The target is an SRPBCC domain-containing protein from Bacteroidota, possibly a single domain of it. The binding site combines hydrophobic side chains from its helices with polar and acidic residues on neighbouring strands and loops.

Target sequence: MEKFQITINASREKVWDILWDEDTYPVWTAPFSESSQVETDQWKEGSKVLFIDGDSGEGMVSTIAKNIPGEFMSFRHIGIYKNGVEDTESAQAREWSGEENYTLKTVNGKTELVVEMDIDEQHKSMFEDLWPKALRTVKELAEEK

The starting design, an 80-residue minibinder: MEREEIRELVREARSMNSKELIEFLRRLKREMSDEDLMDVLVELVKSYPFFMRRMMAKWIELKLFEDDPELADEFKRRVR

Structure prediction before any mutation:
């Protein structure tokens, strides 16, 4: 499990809202895809979440493993989604399965955001390049007045 | 560039991990014309599973074209 972190001069509540709000989510995830979206009926443990590319309508199928508002969010990626069809059984689906965890702590009056993600070794360098850019955008958004 | 040459380069690139891939693509950028490079990169991106194509394209843009905004824009248009 790989780890990425950043310190943000804003409250945990502000950082949490930036992370999961439908208007800011595609902004901070832009390093990965220009039009990322998150779709779920409920932000509760056990609920299905779709992480969707807005241009193609394809993405990842996940469940919320844990949700402690302002503190901890855990997603369990279980498959891929294409053209209204969920695939949780193929080799491709299993390649991208794993946990993606967001931990927020207050440290010296600031928020420490830690992202932990299961990453296949062959993609490690790519995520090492992209995650810092995404996290800097979270910081910039959360620190704006 | 001929299509067989492009396919061979794409096959070679697909055998690499992400670190090896960027070094390979940087070498190609130094050695070929911008048009030939674009043809190879577009075919490379299209060779990945669809759910990876967006992330691969964004990453290639970052690593190869950070200092070359006109080529970055051309690449983005070609892989959209």
């Amino acid at each position: 499990m790989e780890k990425f972190q950043i310190t943000i001069n804003a409250s945990r509540e502000k950082v949490w809202d930036i992370l999961w709000d439908e208007d800011t989510y595609p902004v901070w995830t832009a390093p990965f895809s220009e039009s990322s979206q998150v779709e779920t009926d409920q932000w509760k443990e056990g609920s299905k979440v779709l992480f969707i590319d807005g241009d193609s309508g394809e993405g990842m199928v996940s469940t919320i493993a844990k949700n402690i508002p302002g503190e901890f969010m855990s997603f369990r990626h279980i498959g891929i989604y294409k053209n209204g069809v969920e695939d949780t059984e193929s080799a491709q689906a299993r390649e991208w399965s794993g946990e993606e965890n967001y931990t927020l702590k207050t440290v010296n009056g600031k928020t420490e955001l830690v992202v932990e993600m299961d990453i296949d070794e062959q993609h490690k360098s790519m995520f090492e390049d992209l995650w810092p850019k995404a996290l800097r955008t979270v910081k910039e958004l959360a620190e704006e007045k | 560039m001929e299509r067989e040459e492009i396919r061979e380069l794409v096959r070679e690139a697909r055998s690499m991990n992400s670190k090896e891939l960027i070094e390979f693509l940087r070498r190609l950028k130094r050695e070929m014309s911008d048009e030939d490079l674009m043809d190879v990169l577009v075919e490379l991106v299209k060779s990945y599973p669809f759910f990876m194509r967006r992330m691969m394209a964004k990453w290639i843009e970052l690593k190869l074209f950070e200092d070359d905004p006109e080529l970055a824009d051309e690449f983005k248009r070609r892989v959209r």

The binder starts with helix 4 against the site: its M55 touches target F32, W96, M126, F127 and L130, while its R54, K58 and K63 pair with target acids. All structures here are computed, and each effect comes from comparing modelled interfaces, not from measurement. Every variant mutates the working design, the best binder so far.

## Variant 1

Do P49M, in a loop, and F50L and R54Y, on helix 4, favour binding or disfavour it?

Result: They strongly disfavour predicted binding.

Binder R54 forms salt bridges with target D53 and D55. Tyrosine instead hydrogen-bonds to the backbone of target A30 and lies against F32, S33 and E34. Binder M49 leans further onto target Q92, and L50 adds a backbone hydrogen bond to target E58. The lost charge pairs plausibly outweigh these gains.

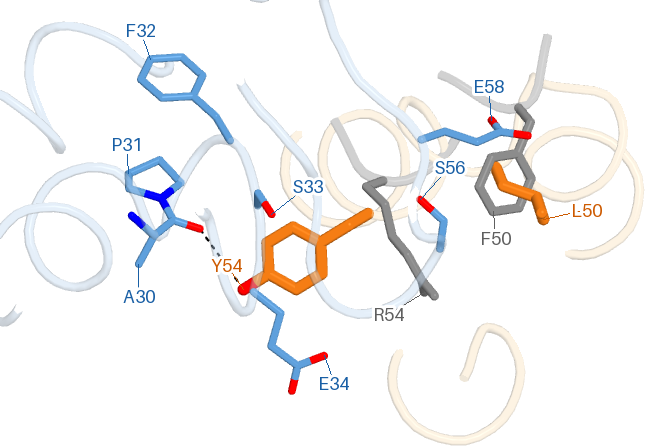
R54Y and F50L near target F32, E34 and E58, with old side chains gray, new ones orange and target residues blue. In every panel, a dashed line is a polar contact in that particular model; the description keeps to bonds found in a majority of the models.

## Variant 2

How does predicted affinity change with L25M on helix 2 and K58N and L62E on helix 4?

Result: It falls sharply, and the model cannot place the binder with confidence.

Binder L25 has no stable target contact. Asparagine cannot reproduce binder K58's salt bridge with target E34, and L62E puts an acid where leucine rested against target D129 and K133. Either could be responsible.

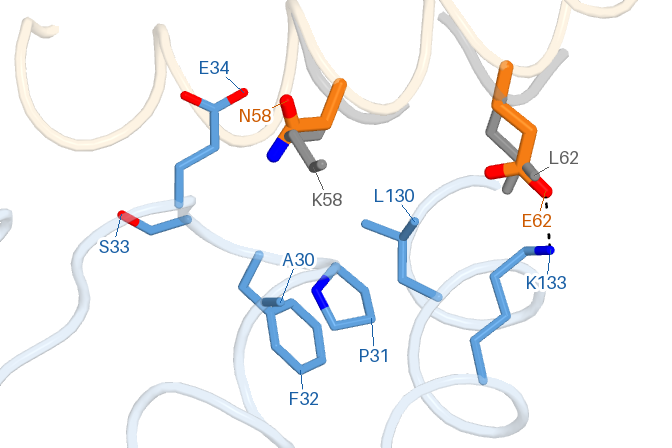
K58N and L62E beside target P31, E34, L130 and K133.

## Variant 3

Which is predicted to bind more tightly, the working design or a variant with F51L on helix 4 and K76R on helix 5?

Result: The variant, which becomes the working design.

Binder L51 keeps phenylalanine's contacts with target I80 and W96 but trades Q92 for G59. Binder M52 now reaches target M126, while R76 only grazes target E34. Leucine may fit this hydrophobic patch better than a rigid ring, though its effect is not isolated.

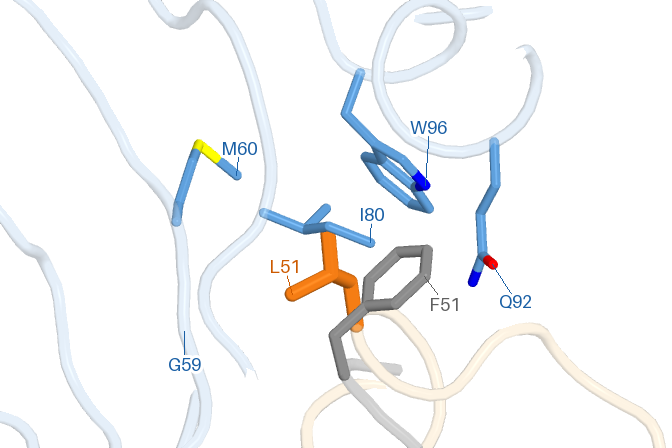
F51L among target G59, I80, Q92 and W96.

## Variant 4

Do L51M and K63S, both on helix 4, reduce the binder's affinity?

Result: Yes, predicted affinity drops steeply.

Binder M51 retains leucine's contacts and adds target M60. Serine, short and neutral, loses the salt bridge from binder K63 to target D129, which seems the likelier cause. Binder E61 also ends up near the like charge of target E34.

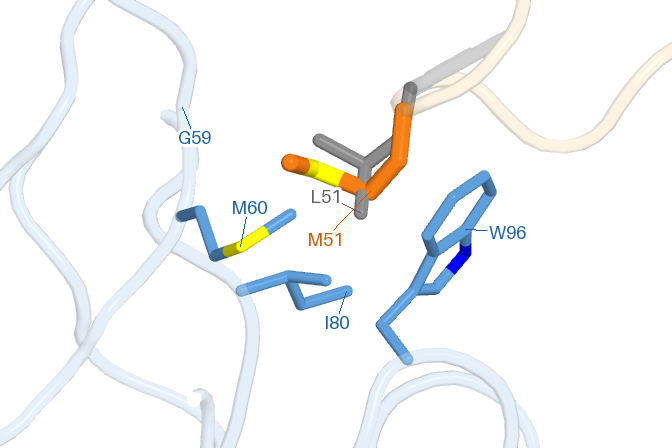
L51M with target G59, M60, I80 and W96.

## Variant 5

How does a variant with N17K in a loop, M38V on helix 3 and F50G on helix 4 compare with the working design?

Result: It is predicted to roughly match it, and is not kept.

Glycine gives up binder F50's packing against target E58, I80 and K82 but makes a backbone hydrogen bond to E58. Binder K17 touches target E121 as well as Q122, and position 38 stays off the interface. The ring appears dispensable, unless the other mutations compensate.

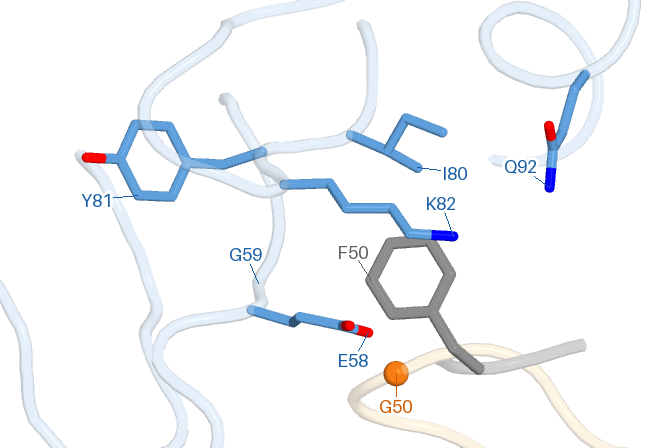
F50G next to target E58, I80 and K82.

## Variant 6

Do L51Y and K58L, on helix 4, favour binding or disfavour it?

Result: They disfavour predicted binding.

Binder Y51 hydrogen-bonds to target W96 but leaves G59 and I80. Binder L58 touches target P31 and L130, yet has no charge to pair with E34. The new contacts apparently do not make up for the old.

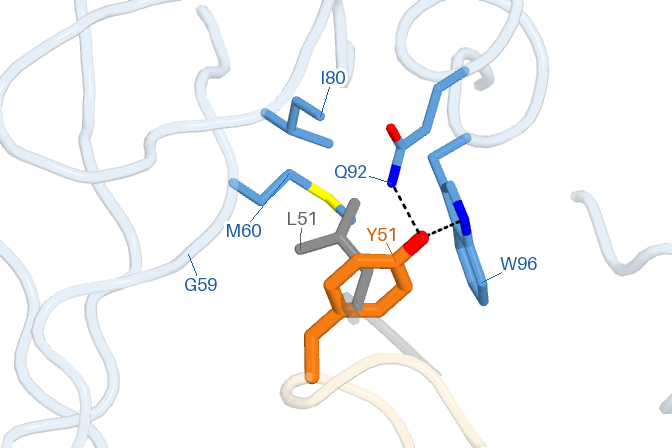
L51Y near target G59, I80 and W96.

## Variant 7

What happens to predicted affinity with L51F and M55A on helix 4?

Result: It falls.

Binder A55 keeps a backbone hydrogen bond with target F32 and contact with M126, but loses methionine's packing against F32, F127 and L130, probably leaving that hydrophobic pocket underfilled. Restoring phenylalanine at binder position 51 loses target G59 and may contribute.

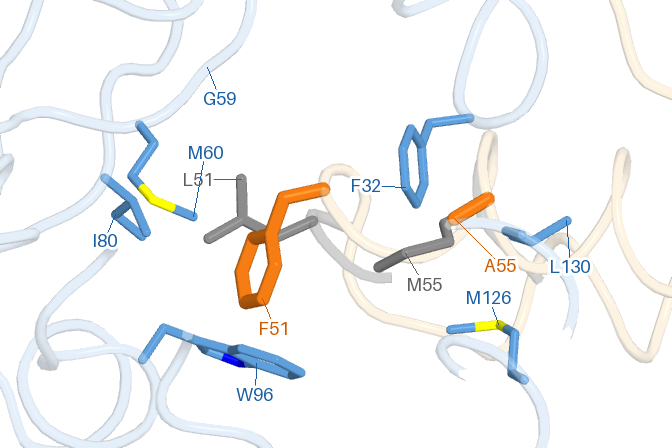
M55A and L51F with target F32, I80, W96, M126 and L130.

## Variant 8

Which should bind more tightly, the working design or a variant with F50G and K63E on helix 4?

Result: The working design, by a wide predicted margin.

Binder G50 again bonds through its backbone to target E58, while E63 turns the salt bridge with target D129 into a meeting of two negative charges. Since F50G was tolerated in variant 5, the charge reversal is the main suspect.

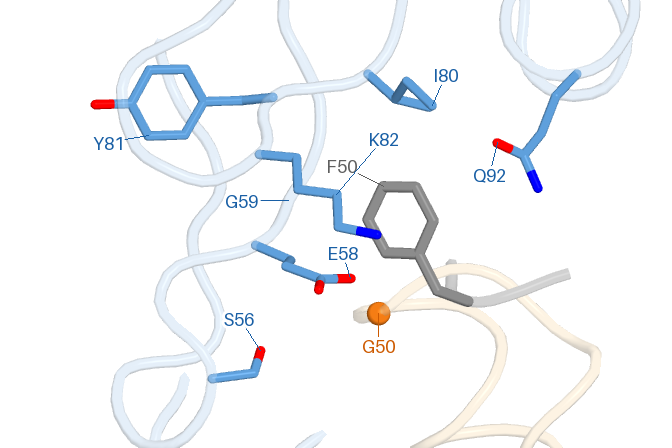
F50G beside target S56, E58, I80 and K82.

## Variant 9

Do L25F on helix 2, F50G on helix 4 and L71A on helix 5 reduce affinity?

Result: No, predicted affinity increases, and all three enter the working design.

Binder positions 25 and 71 make no lasting target contact before or after, and G50 only brushes target E58. Binder M55 gains target W96 but loses L130, and binder L51 loses target I80. These contacts do not explain the improvement; a change in the binder's own packing might.

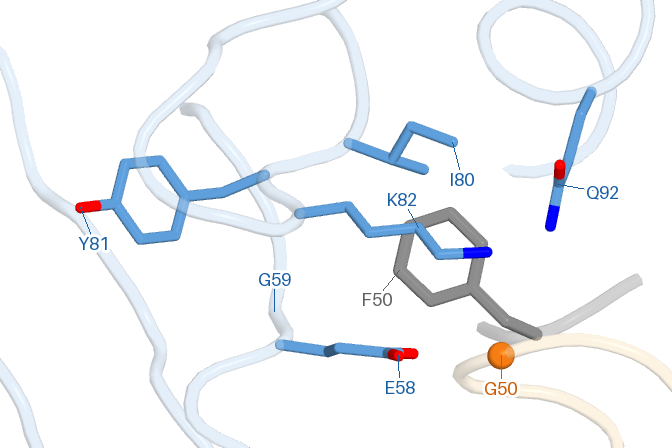
F50G with target E58, G59, I80 and K82.

## Variant 10

How do L51V, W59F and K63M, all on helix 4, fare against the working design?

Result: They are predicted to do far worse, with no reliable bound arrangement.

Phenylalanine lacks the ring NH with which binder W59 can hydrogen-bond to target D129, and methionine lacks K63's charge, so both polar links to that aspartate are removed. Valine also shortens the binder side chain that touched target G59.

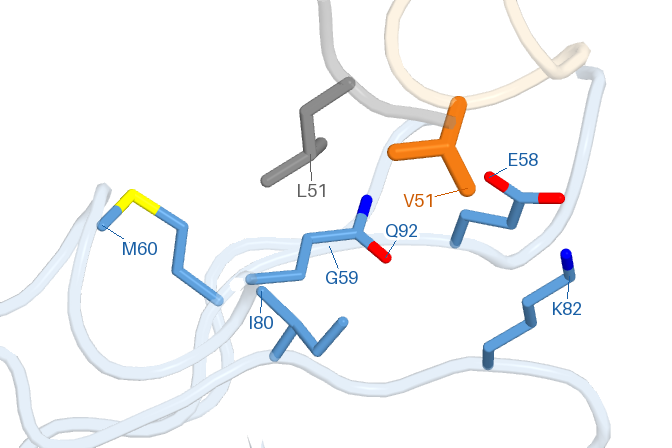
L51V laid onto the earlier design's pose, near target E58, G59 and I80.

## Variant 11

Do S15G on helix 1, R26F on helix 2 and L44Y on helix 3 favour binding or disfavour it?

Result: They favour predicted binding, and all three are carried forward.

None of these positions holds a steady target contact, before or after. Elsewhere, binder R14 gains a salt bridge with target E95, while N17's packing and S18's backbone pairing move from target Q122 to E121. The benefit is presumably indirect, through how the binder's helices sit, and cannot be assigned to one mutation.

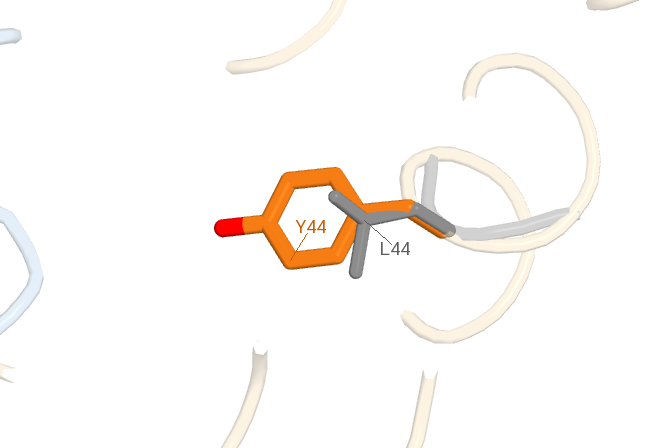
L44Y, with the old binder laid onto the new pose and no target residue close enough to draw.

## Variant 12

How does predicted affinity respond to G50E and L51V on helix 4?

Result: It falls a long way.

Binder E50 puts a negative charge beside target E58, where glycine made a backbone hydrogen bond. Binder V51 keeps target G59 and gains I80, but loses target F51 and D53. The salt bridge from binder R14 to target E95 also disappears. Repulsion and shorter reach may both matter.

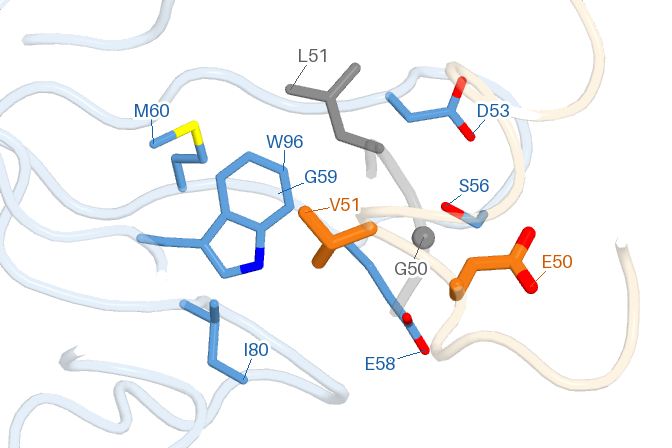
L51V and G50E near target D53, E58, G59 and I80.

## Variant 13

Which is expected to bind more tightly, the working design or a variant with R14M on helix 1 and K58Q and W59F on helix 4?

Result: The working design, by far, in the prediction.

Binder M14 and Q58 exchange salt bridges with target E95 and E34 for hydrogen bonds involving backbone, to target Q122 and to P31 and F32, respectively. Binder F59 preserves tryptophan's packing but not its hydrogen bond to target D129. Three acids lose partners together, so their importance cannot be separated.

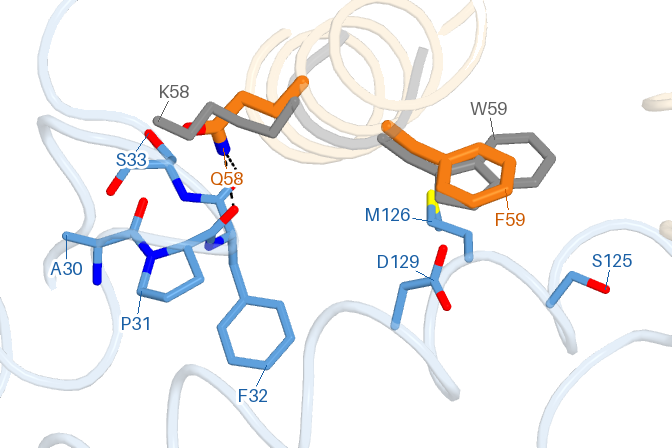
W59F and K58Q with target P31, F32, M126 and D129.

## Variant 14

Do L51R, R53E and R54Y, on helix 4, reduce affinity?

Result: Yes, predicted affinity decreases greatly.

Binder R51 touches the same residues as leucine. At binder position 53, previously almost clear of the target, glutamate pairs with target K82 but also nears the acidic E58. Binder Y54 rests on target E34 and, as in variant 1, forfeits the salt bridges to D53 and D55, a likely shared cause.

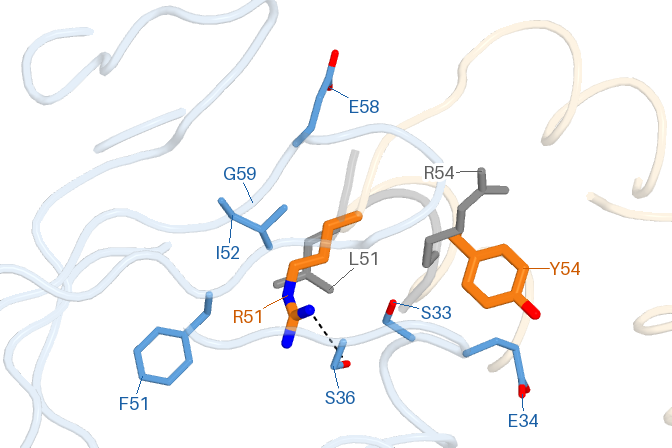
L51R and R54Y beside target S33, E34, F51 and G59.

## Variant 15

How do R14H on helix 1, S18A on helix 2 and S47E on helix 3 compare with the working design?

Result: They are predicted to fall well short of it.

Binder S18 hydrogen-bonds with target E121 and S125; alanine, lacking a hydroxyl, keeps only packing against S125. Binder H14 loses the salt bridge to target E95. New backbone hydrogen bonds from binder H14 to target Q122 and from binder E47 to target Q92 seem not to compensate.

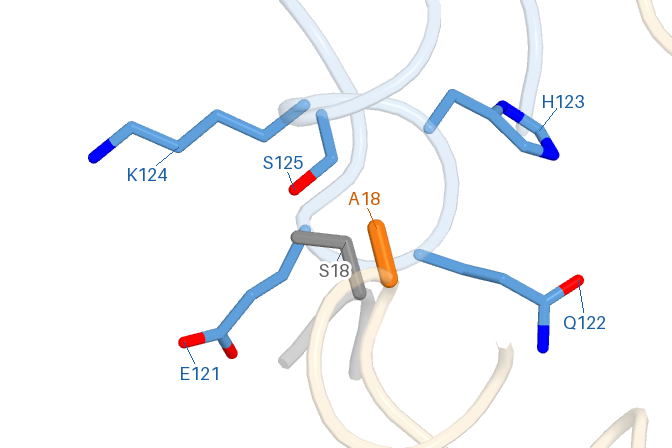
S18A with target E121, Q122, K124 and S125.

## Variant 16

Do R14K on helix 1, S18A on helix 2 and Y48N in a loop favour binding or disfavour it?

Result: They heavily disfavour predicted binding, leaving the binder's placement uncertain.

Lysine preserves binder R14's charge, but the S18 hydroxyl is again missing. Asparagine also removes the ring of binder Y48, which lay against target W96 and H123 and hydrogen-bonded to H123. Losing both supports may explain the result.

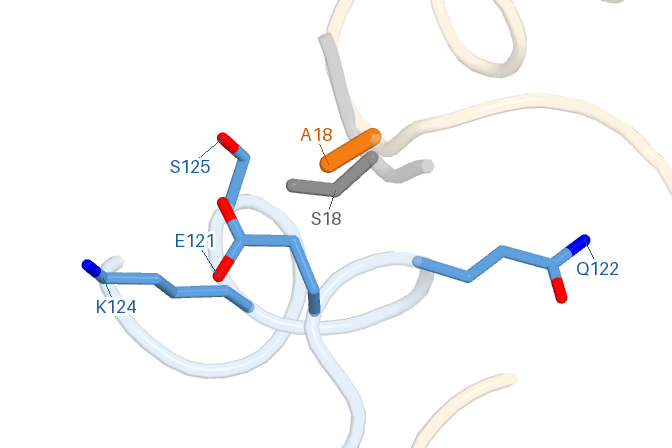
S18A near target E121, Q122 and S125.

## What the target wants

The best design is variant 11, carrying S15G, L25F, R26F, L44Y, F50G, F51L, L71A and K76R. Its modelled interface is confident, and it is predicted to bind far better than the starting design.

Final sequence: MEREEIRELVREARGMNSKELIEFFFRLKREMSDEDLMDVLVEYVKSYPGLMRRMMAKWIELKLFEDDPEAADEFRRRVR

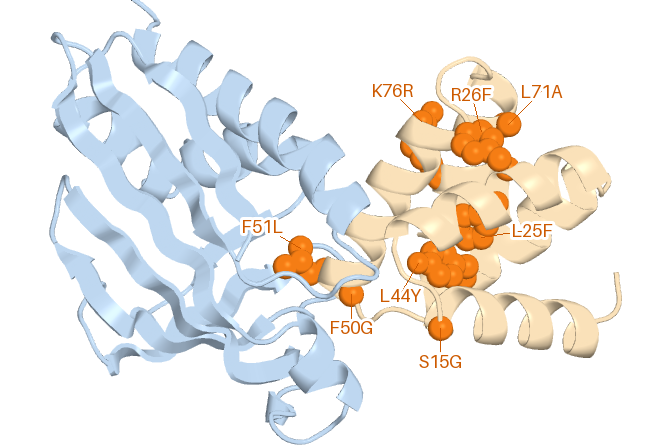
The final complex, target pale blue and binder pale orange, with side chains that differ from the start as orange spheres.

Because mutations always came in groups, individual preferences are inferences. The predictions favour a hydrophobic centre on helix 4: binder M52, M55 and M56 together cover target F32, W96, M126 and F127, with leucine at binder position 51 against the target's strands and room for glycine at 50.

Around that centre, they favour positive charges facing the target's acids: binder R54 with D53 and D55, K58 with E34, K63 with D129, and R14 with E95. They also favour side chains that both pack and hydrogen-bond: binder W59 at target D129, Y48 at target H123, and S18 at target E121 and S125.

By the same predictions, avoid neutralising those charges, placing acids near target E58 or D129, shrinking binder M55, or removing the hydrogen-bonding groups of binder S18 and W59.